Client: Which surface does my nanobody cover on this MGMT family protein from the TACK group of archaea?
Target: MPLLVYQIKEGKIRRAKIEDYIEIVSAILQLIPEGRVSSYGSIAKALNVNPKLIGKIMKLNKHPIVYPCHRIIKSDGKIGGYSGPGGQKFKKMLLEFEGVKILKNDRVDLESFIDINDLCR
Starting nanobody: QVQLVESGGGLVQPGGSLRLSCAASGIIFSRSIMGWYRQAPGKQRELVARSFPGGIIQYADSVKGRFTISRDNDKSTVYLQMNSLKPEDTAVYYCNIFGFGPGGSGTDASWGQGTQVTVSS

Here is the predicted structure of the unmutated complex.
């Protein structure tokens, strides 16, 4: 299912561009509350895109306080990388501070997980 | 507490039109992800259309070009305009909203009780 953009001024629909995907991923990030996480795979499925695109968008995040990309983990449940200062180590510290339980092998407890694709089902 | 009120279902002949409405309360509507889903007897619930903030939308392939999702932030209402209806569109249609509750607490995912759409000669 491709993403479309309604152009209000023209009353027309166009295909989404990279800037639109950045906007929607940013909106999804804001919906993930403190103490919860989601995954690249979950967002990618919801948007019908390659998970690598989600990762690219996260690297472009210039406002990590407003758009908390540290709350996005790998599909296998591992914390994954962090483009912000301090890398994965800092991401882990942020998640623990927010109340996310991190298990052996840097896996996040499933109780903290929100599946963006299935939530909308 | 989030509340959803669906309306607009009914009996219509093939080729006809219906407009579904879903009025929401208890949520920050303008920042919410909203969708229409449907479930035919004996089948799993399926996504029909989804609306993201910023005018970004998705459609199932089976309804693309025939159905239009829209939202009115001032009325806190999401719509599904259904044109060129087919017997295969017969189902209970459900509204779904994912967003922040009043006061900005947590992510609330809520479902309506459904409205029946029947397309029959």
């Amino acid at each position: 299912m491709p993403l479309l953009v309604y152009q209000i001024k023209e009353g027309k629909i166009r295909r989404a561009k990279i800037e639109d995907y950045i906007e929607i991923v940013s909106a999804i990030l804001q919906l993930i509350p403190e103490g919860r996480v989601s995954s690249y795979g979950s967002i990618a499925k919801a948007l019908n895109v390659n998970p690598k695109l989600i990762g690219k968008i996260m690297k472009l995040n210039k406002h990590p306080i407003v758009y908390p990309c540290h709350r996005i983990i790998k599909s296998d449940g591992k914390i994954g990388g962090y483009s912000g200062p301090g890398g994965q180590k800092f991401k882990k510290m942020l998640l623990e501070f927010e109340g996310v339980k991190i298990l052996k092998n840097d896996r996040v407890d499933l109780e903290s997980f929100i599946d963006i694709n299935d939530l909308c089902r | 507490q989030v509340q959803l009120v669906e309306s607009g279902g009914g009996l219509v002949q093939p080729g006809g039109s219906l407009r579904l409405s879903c009025a929401a309360s208890g949520i920050i509507f303008s920042r919410s992800i909203m969708g229409w889903y449907r479930q035919a007897p004996g089948k799993q619930r399926e996504l029909v259309a989804r609306s993201f903030p910023g005018g970004i939308i998705q459609y199932a392939d089976s309804v693309k070009g025939r159905f239009t999702i829209s939202r009115d932030n001032d009325k806190s209402t999401v719509y599904l305009q259904m044109n060129s209806l087919k017997p295969e569109d017969t189902a209970v249609y459900y509204c779904n909203i994912f967003g922040f509750g009043p006061g900005g607490s947590g992510t609330d995912a809520s479902w309506g009780q459904g409205t029946q759409v029947t397309v029959s000669s």

Consultant: It covers an N-terminal strand, neighbouring helices and a C-terminal loop, a largely hydrophobic surface. CDR2 runs along the target's Leu4 to Tyr6 and rests on Ile24 and Leu47, while CDR3 reaches Gln30, Leu31 and Leu119. Numbering is sequential along each chain, without an antibody scheme. All structures and outcomes here are computed, so however plausible, none is a measurement.

Client: The first trial mutates the binder with Gly55Asn + Ala109Ile. What happens?

Consultant: The pair is predicted to be advantageous and becomes the parent sequence, the best design so far. In CDR2, Asn55 keeps glycine's backbone hydrogen bond to the target's Tyr6 and adds side-chain packing against Tyr6 and Ile8. In CDR3, Ile109 offers target Leu119 more hydrocarbon than alanine does. Either could contribute.

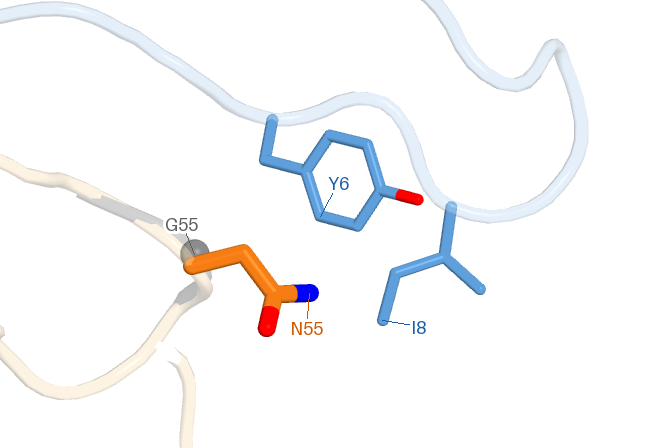
Gly55Asn beside target Tyr6 and Ile8, with the old side chain gray, the new one orange and target residues blue. Here and below, any dashes link polar atoms that lie close in one sampled model; the text follows the consensus of the predictions, so the two can differ.

Client: What about Arg50Leu + Asn55Asp?

Consultant: It underperforms badly in silico, yielding no reliable complex. Leucine cannot make the hydrogen bond from Arg50 in CDR2 to the backbone of target Ala46. Aspartate puts a charge where Asn55 meets the target's Tyr6 and Ile8, so both mutations are suspect.

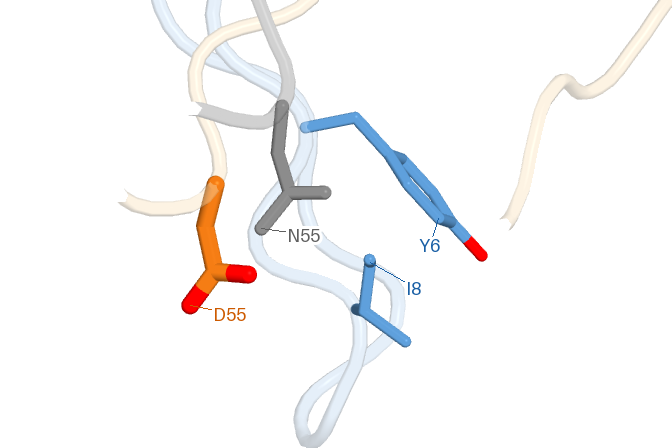
Asn55Asp with target Tyr6 and Ile8.

Client: And Ile33Leu + Asn55Gln + Phe100Tyr + Thr107Val?

Consultant: These are predicted to be severely damaging, and the binding mode becomes uncertain. In the parent sequence, Ile33 of CDR1 and Phe100 and Thr107 of CDR3 all touch target Leu31. Reshaping three neighbours while lengthening residue 55 may spoil the fit, though each mutation looks mild.

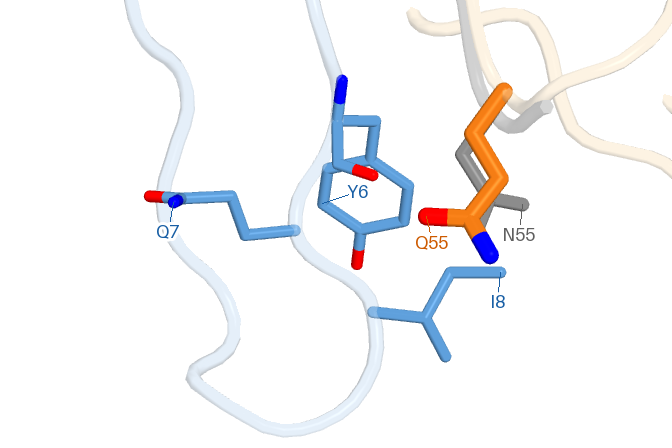
Asn55Gln with target Tyr6, Gln7 and Ile8.

Client: How does Asn55Gly + Ile57Thr + Phe98Arg + Ile109Thr fare?

Consultant: The modelled interaction gets far weaker, with no dependable placement. Phe98 in CDR3 normally sits against the target's Leu31, Ile116 and Leu119, an unpromising place for a charge. The threonines also offer less hydrocarbon to target Leu4 and Leu119, and glycine has no side chain to pack.

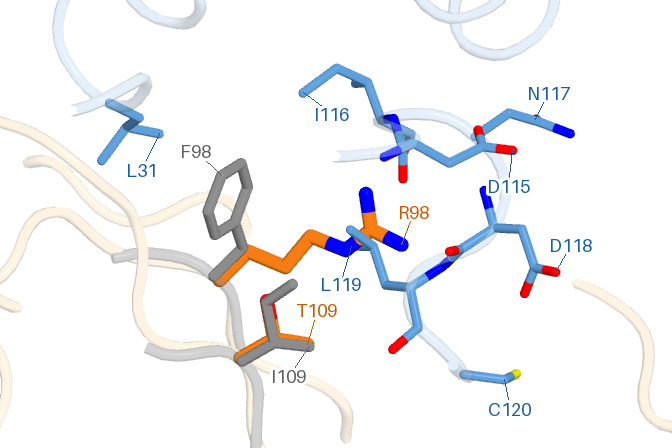
Phe98Arg + Ile109Thr laid onto the earlier pose, near target Leu31 and Asp115 to Cys120.

Client: What comes of Arg50Met + Phe98Leu?

Consultant: This pair underperforms heavily in silico, and no convincing complex forms. Methionine lacks arginine's hydrogen-bond donors for the target's Ala46 backbone. Leucine stays hydrophobic but may fill the space by target Leu31, Ile116 and Leu119 less well than a ring.

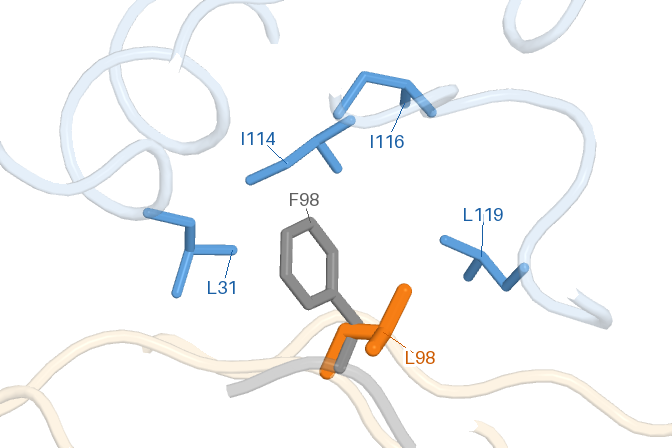
Phe98Leu laid onto the earlier pose, with target Leu31, Ile114, Ile116 and Leu119.

Client: And Phe52Leu + Phe98Leu?

Consultant: The modelled interaction gets much weaker. Residue 52 in CDR2 keeps target Ile24 but loses Leu47, while residue 98 keeps Leu31 and Leu119 but loses Ile116. The binder's Arg50 bond to Ala46 and Ile109 contact with Leu119 also disappear. The leucines seem too small to bridge these patches.

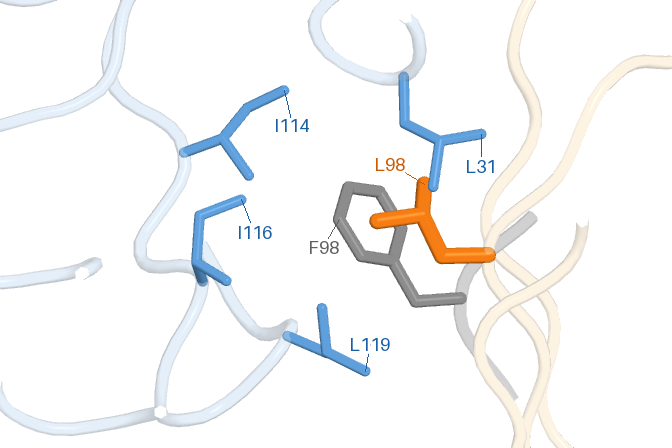
Phe98Leu among target Leu31, Ile114, Ile116 and Leu119.

Client: What does Gly54Arg + Ile57Ser + Phe98Val + Gly99Phe do?

Consultant: It is predicted to be highly damaging and leaves the docking unresolved. Serine and valine shrink the side chains facing target Leu4 and the Leu31 patch. The glycines only graze the target's Glu23 and Leu31, and a ring at 99 may be no substitute for one at 98.

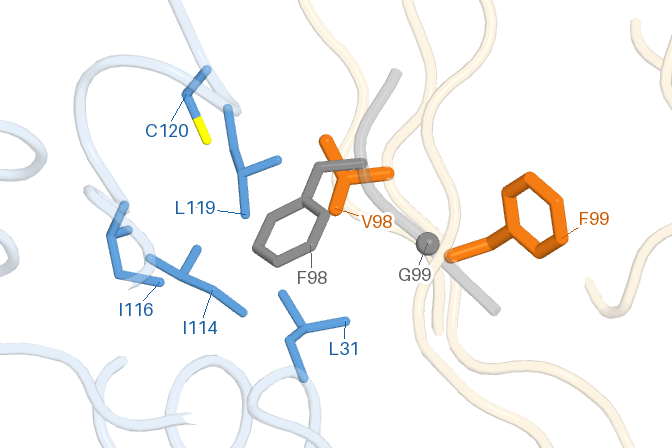
Phe98Val + Gly99Phe near target Leu31, Ile114, Ile116, Leu119 and Cys120.

Client: How about Tyr59Ala + Phe100Trp?

Consultant: It outperforms the parent sequence in silico and replaces it. Where phenylalanine packs against target Gln30 and Leu31, tryptophan, which has a donor in its ring, hydrogen-bonds to the Gln30 backbone and reaches Pro33. Ala59 in CDR2 gives up target Leu4 and just brushes Met1.

Elsewhere, the binder's Ile33 and Asn96 gain contacts with target Leu119, and Tyr37 with Cys120, although Phe98 loses Ile116. The new bond may help, but neither mutation is isolated.

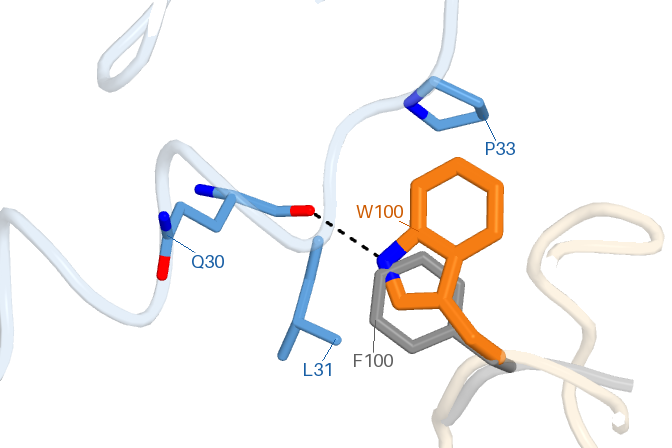
Phe100Trp with target Gln30, Leu31 and Pro33.

Client: What happens with Phe52Leu + Gln58Arg + Trp100Phe + Ile109Leu?

Consultant: The modelled interaction becomes far weaker, and the binder shifts. Residues 52 and 58 leave their patch around the target's Leu3 for the Gln30 region. Phe100 moves to target Ile28, Ala46, Ile116 and Cys120, and Leu109 pairs with the strand. These contacts belong to a different arrangement, suggesting that the original anchors no longer hold.

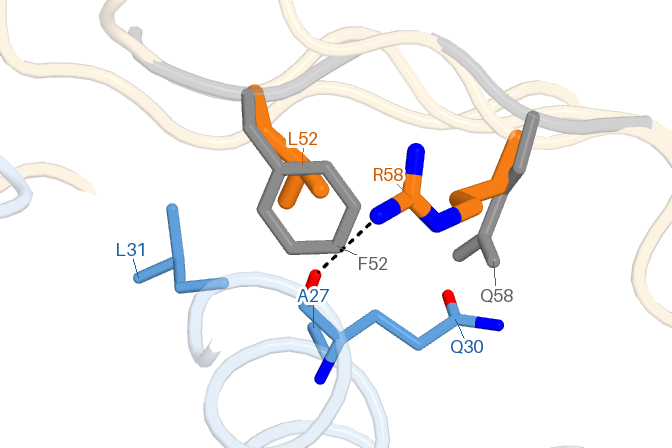
Phe52Leu + Gln58Arg, with the old binder laid onto the new pose, near target Ala27, Gln30 and Leu31.

Client: And Arg50His + Ala59Pro + Gly99Ala + Trp100Tyr?

Consultant: The set underperforms sharply in silico, without a trustworthy complex. Histidine may be too short for Arg50's bond, now to the backbone of target Asn117. Proline could distort the end of CDR2, and the other two mutations alter CDR3 beside target Gln30 and Leu31. The cause is unresolved.

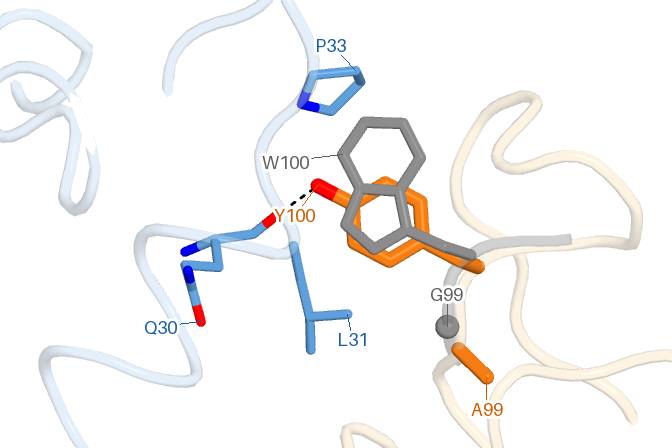
Trp100Tyr + Gly99Ala near target Gln30, Leu31 and Pro33.

Client: What about Ile56Leu + Trp100Tyr + Gly101Pro + Pro102Arg?

Consultant: These are predicted to be advantageous and form the new parent sequence. Leu56 in CDR2 adds target Val5 to isoleucine's contacts with Leu3, Asp20 and Ile24. Tyr100 keeps the Gln30 backbone bond and Pro33 contact while adding packing on Gln30 and Leu31, so tyrosine alone hardly explains the previous trial.

The binder's Arg50 also gains packing on target Ala46. Residues 101 and 102 make no lasting contact before or after, so any effect is probably through loop shape.

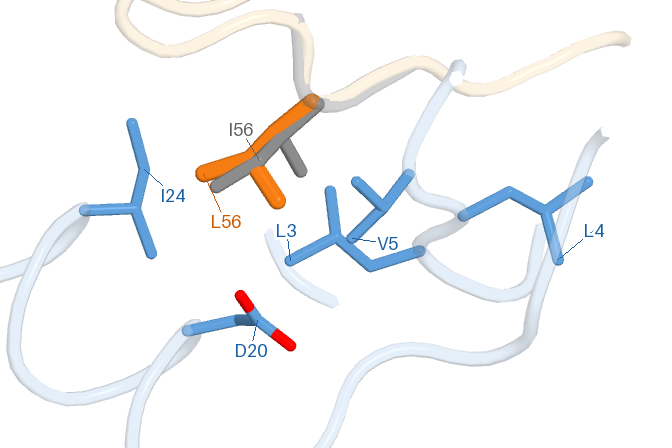
Ile56Leu with target Leu3, Leu4, Val5, Asp20 and Ile24.

Client: How does Phe52Tyr + Gly54Met do?

Consultant: The modelled interaction gets stronger, and this becomes the parent sequence. Tyr52 retains the ring's packing on target Leu3, Ile24 and Leu47 and adds a hydrogen bond to the Ala46 backbone, while the binder's Arg50 trades Ala46 for the Ile116 backbone. Met54, like glycine, only skims target Glu23, making tyrosine's hydroxyl the likelier contributor.

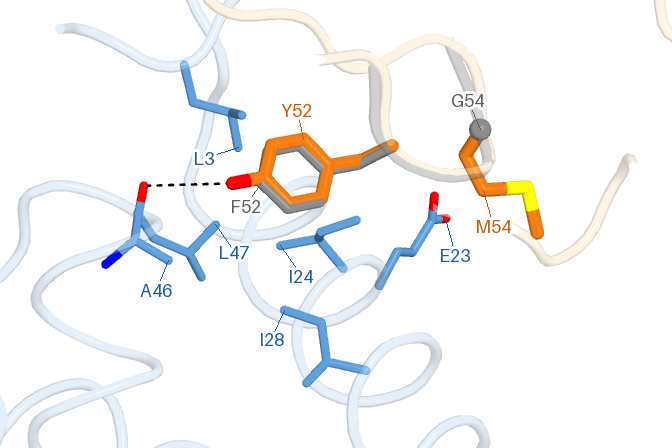
Phe52Tyr + Gly54Met with target Leu3, Glu23, Ile24, Ile28, Ala46 and Leu47.

Client: And Tyr52Asn + Gly99Ala + Gly106Asp + Ile109Val?

Consultant: They are predicted to be very damaging, with no settled binding mode. Asparagine can hydrogen-bond but offers no ring to the target's Leu3, Ile24 and Leu47. Valine trims the side chain facing target Leu119, and replacing glycines near Leu31 and Pro33 may strain CDR3.

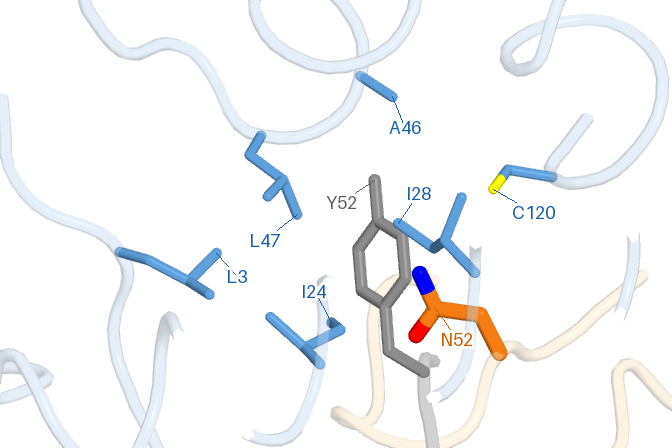
Tyr52Asn among target Leu3, Ile24, Ile28, Ala46, Leu47 and Cys120.

Client: What is the result of Tyr52Phe + Met54Gly + Asn55Gly + Tyr100Pro?

Consultant: It underperforms by a wide margin in silico. Phe52 still packs but cannot bond to target Ala46, and Gly55 keeps only its backbone bond to Tyr6. Pro100 touches just Leu31, forfeiting Gln30 and Pro33. Other contacts rearrange, including a gain of target Ile116 by the binder's Phe98, apparently without compensating.

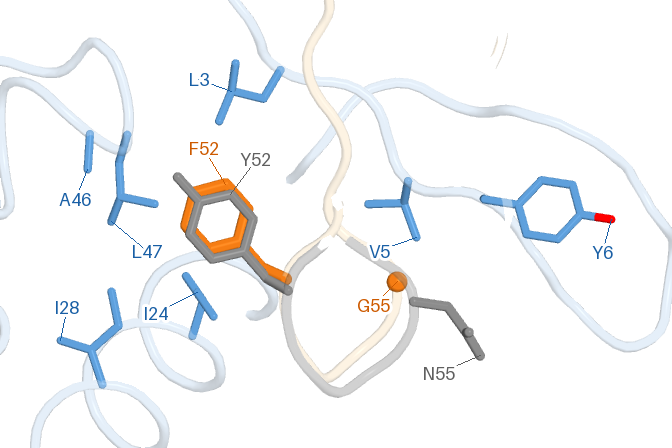
Tyr52Phe + Asn55Gly with target Leu3, Val5, Tyr6, Ile24, Ile28, Ala46 and Leu47.

Client: What about Tyr100Thr + Ser105Gln?

Consultant: The modelled interaction gets weaker, so the parent sequence stays. Threonine loses all of tyrosine's steady contacts with target Gln30, Leu31 and Pro33. Residue 105 in CDR3 has no consistent contact either way, which points to the missing ring.

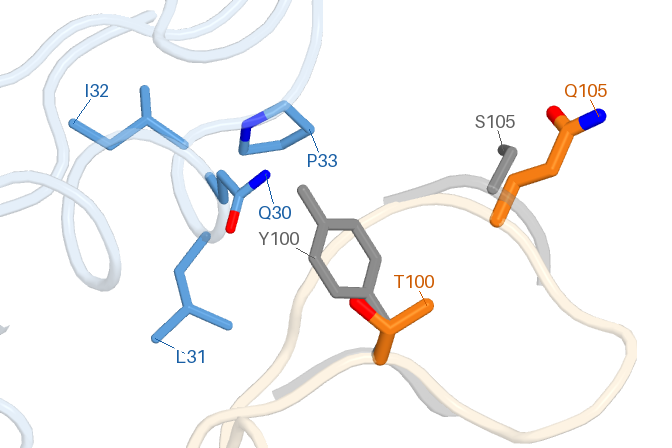
Tyr100Thr + Ser105Gln near target Gln30, Leu31, Ile32 and Pro33.

Client: Which design is best overall?

Consultant: The one carrying Phe52Tyr + Gly54Met + Gly55Asn + Ile56Leu + Tyr59Ala + Phe100Tyr + Gly101Pro + Pro102Arg + Ala109Ile. It far outperforms the start in silico, with a confidently modelled interface.
Final nanobody: QVQLVESGGGLVQPGGSLRLSCAASGIIFSRSIMGWYRQAPGKQRELVARSYPMNLIQAADSVKGRFTISRDNDKSTVYLQMNSLKPEDTAVYYCNIFGYPRGGSGTDISWGQGTQVTVSS

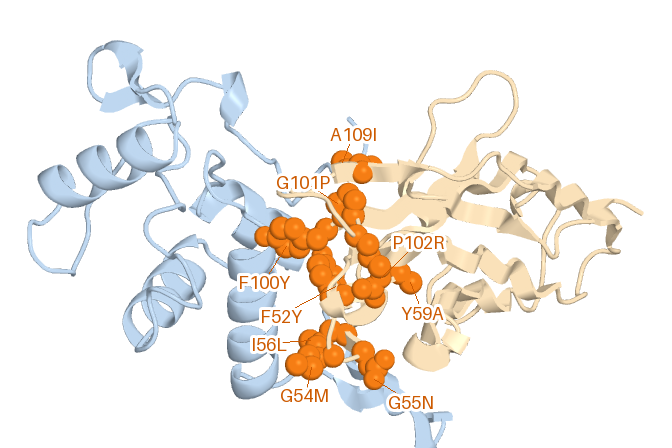
The whole final complex, target pale blue and binder pale orange, with side chains that differ from the start as orange spheres.

Client: So what does this target want from a binder?

Consultant: The predictions favor aromatic rings at three binder positions: Tyr52 against the target's Leu3, Ile24 and Leu47, Phe98 between Leu31 and Leu119, and tyrosine or tryptophan at 100 by Gln30 and Pro33. At 52 and 100, a ring that also hydrogen-bonds to the target's backbone looks best.

They also favor keeping the binder's Asn55 and Ile57 paired with the target strand at Tyr6 and Leu4, aliphatic side chains at 33, 56 and 109, and Arg50 as a long donor to the target's backbone.

They argue against shrinking the rings, replacing Arg50 or Gly99, and putting charge against the hydrophobic patches. Every trial combines mutations, so each of these preferences remains an inference.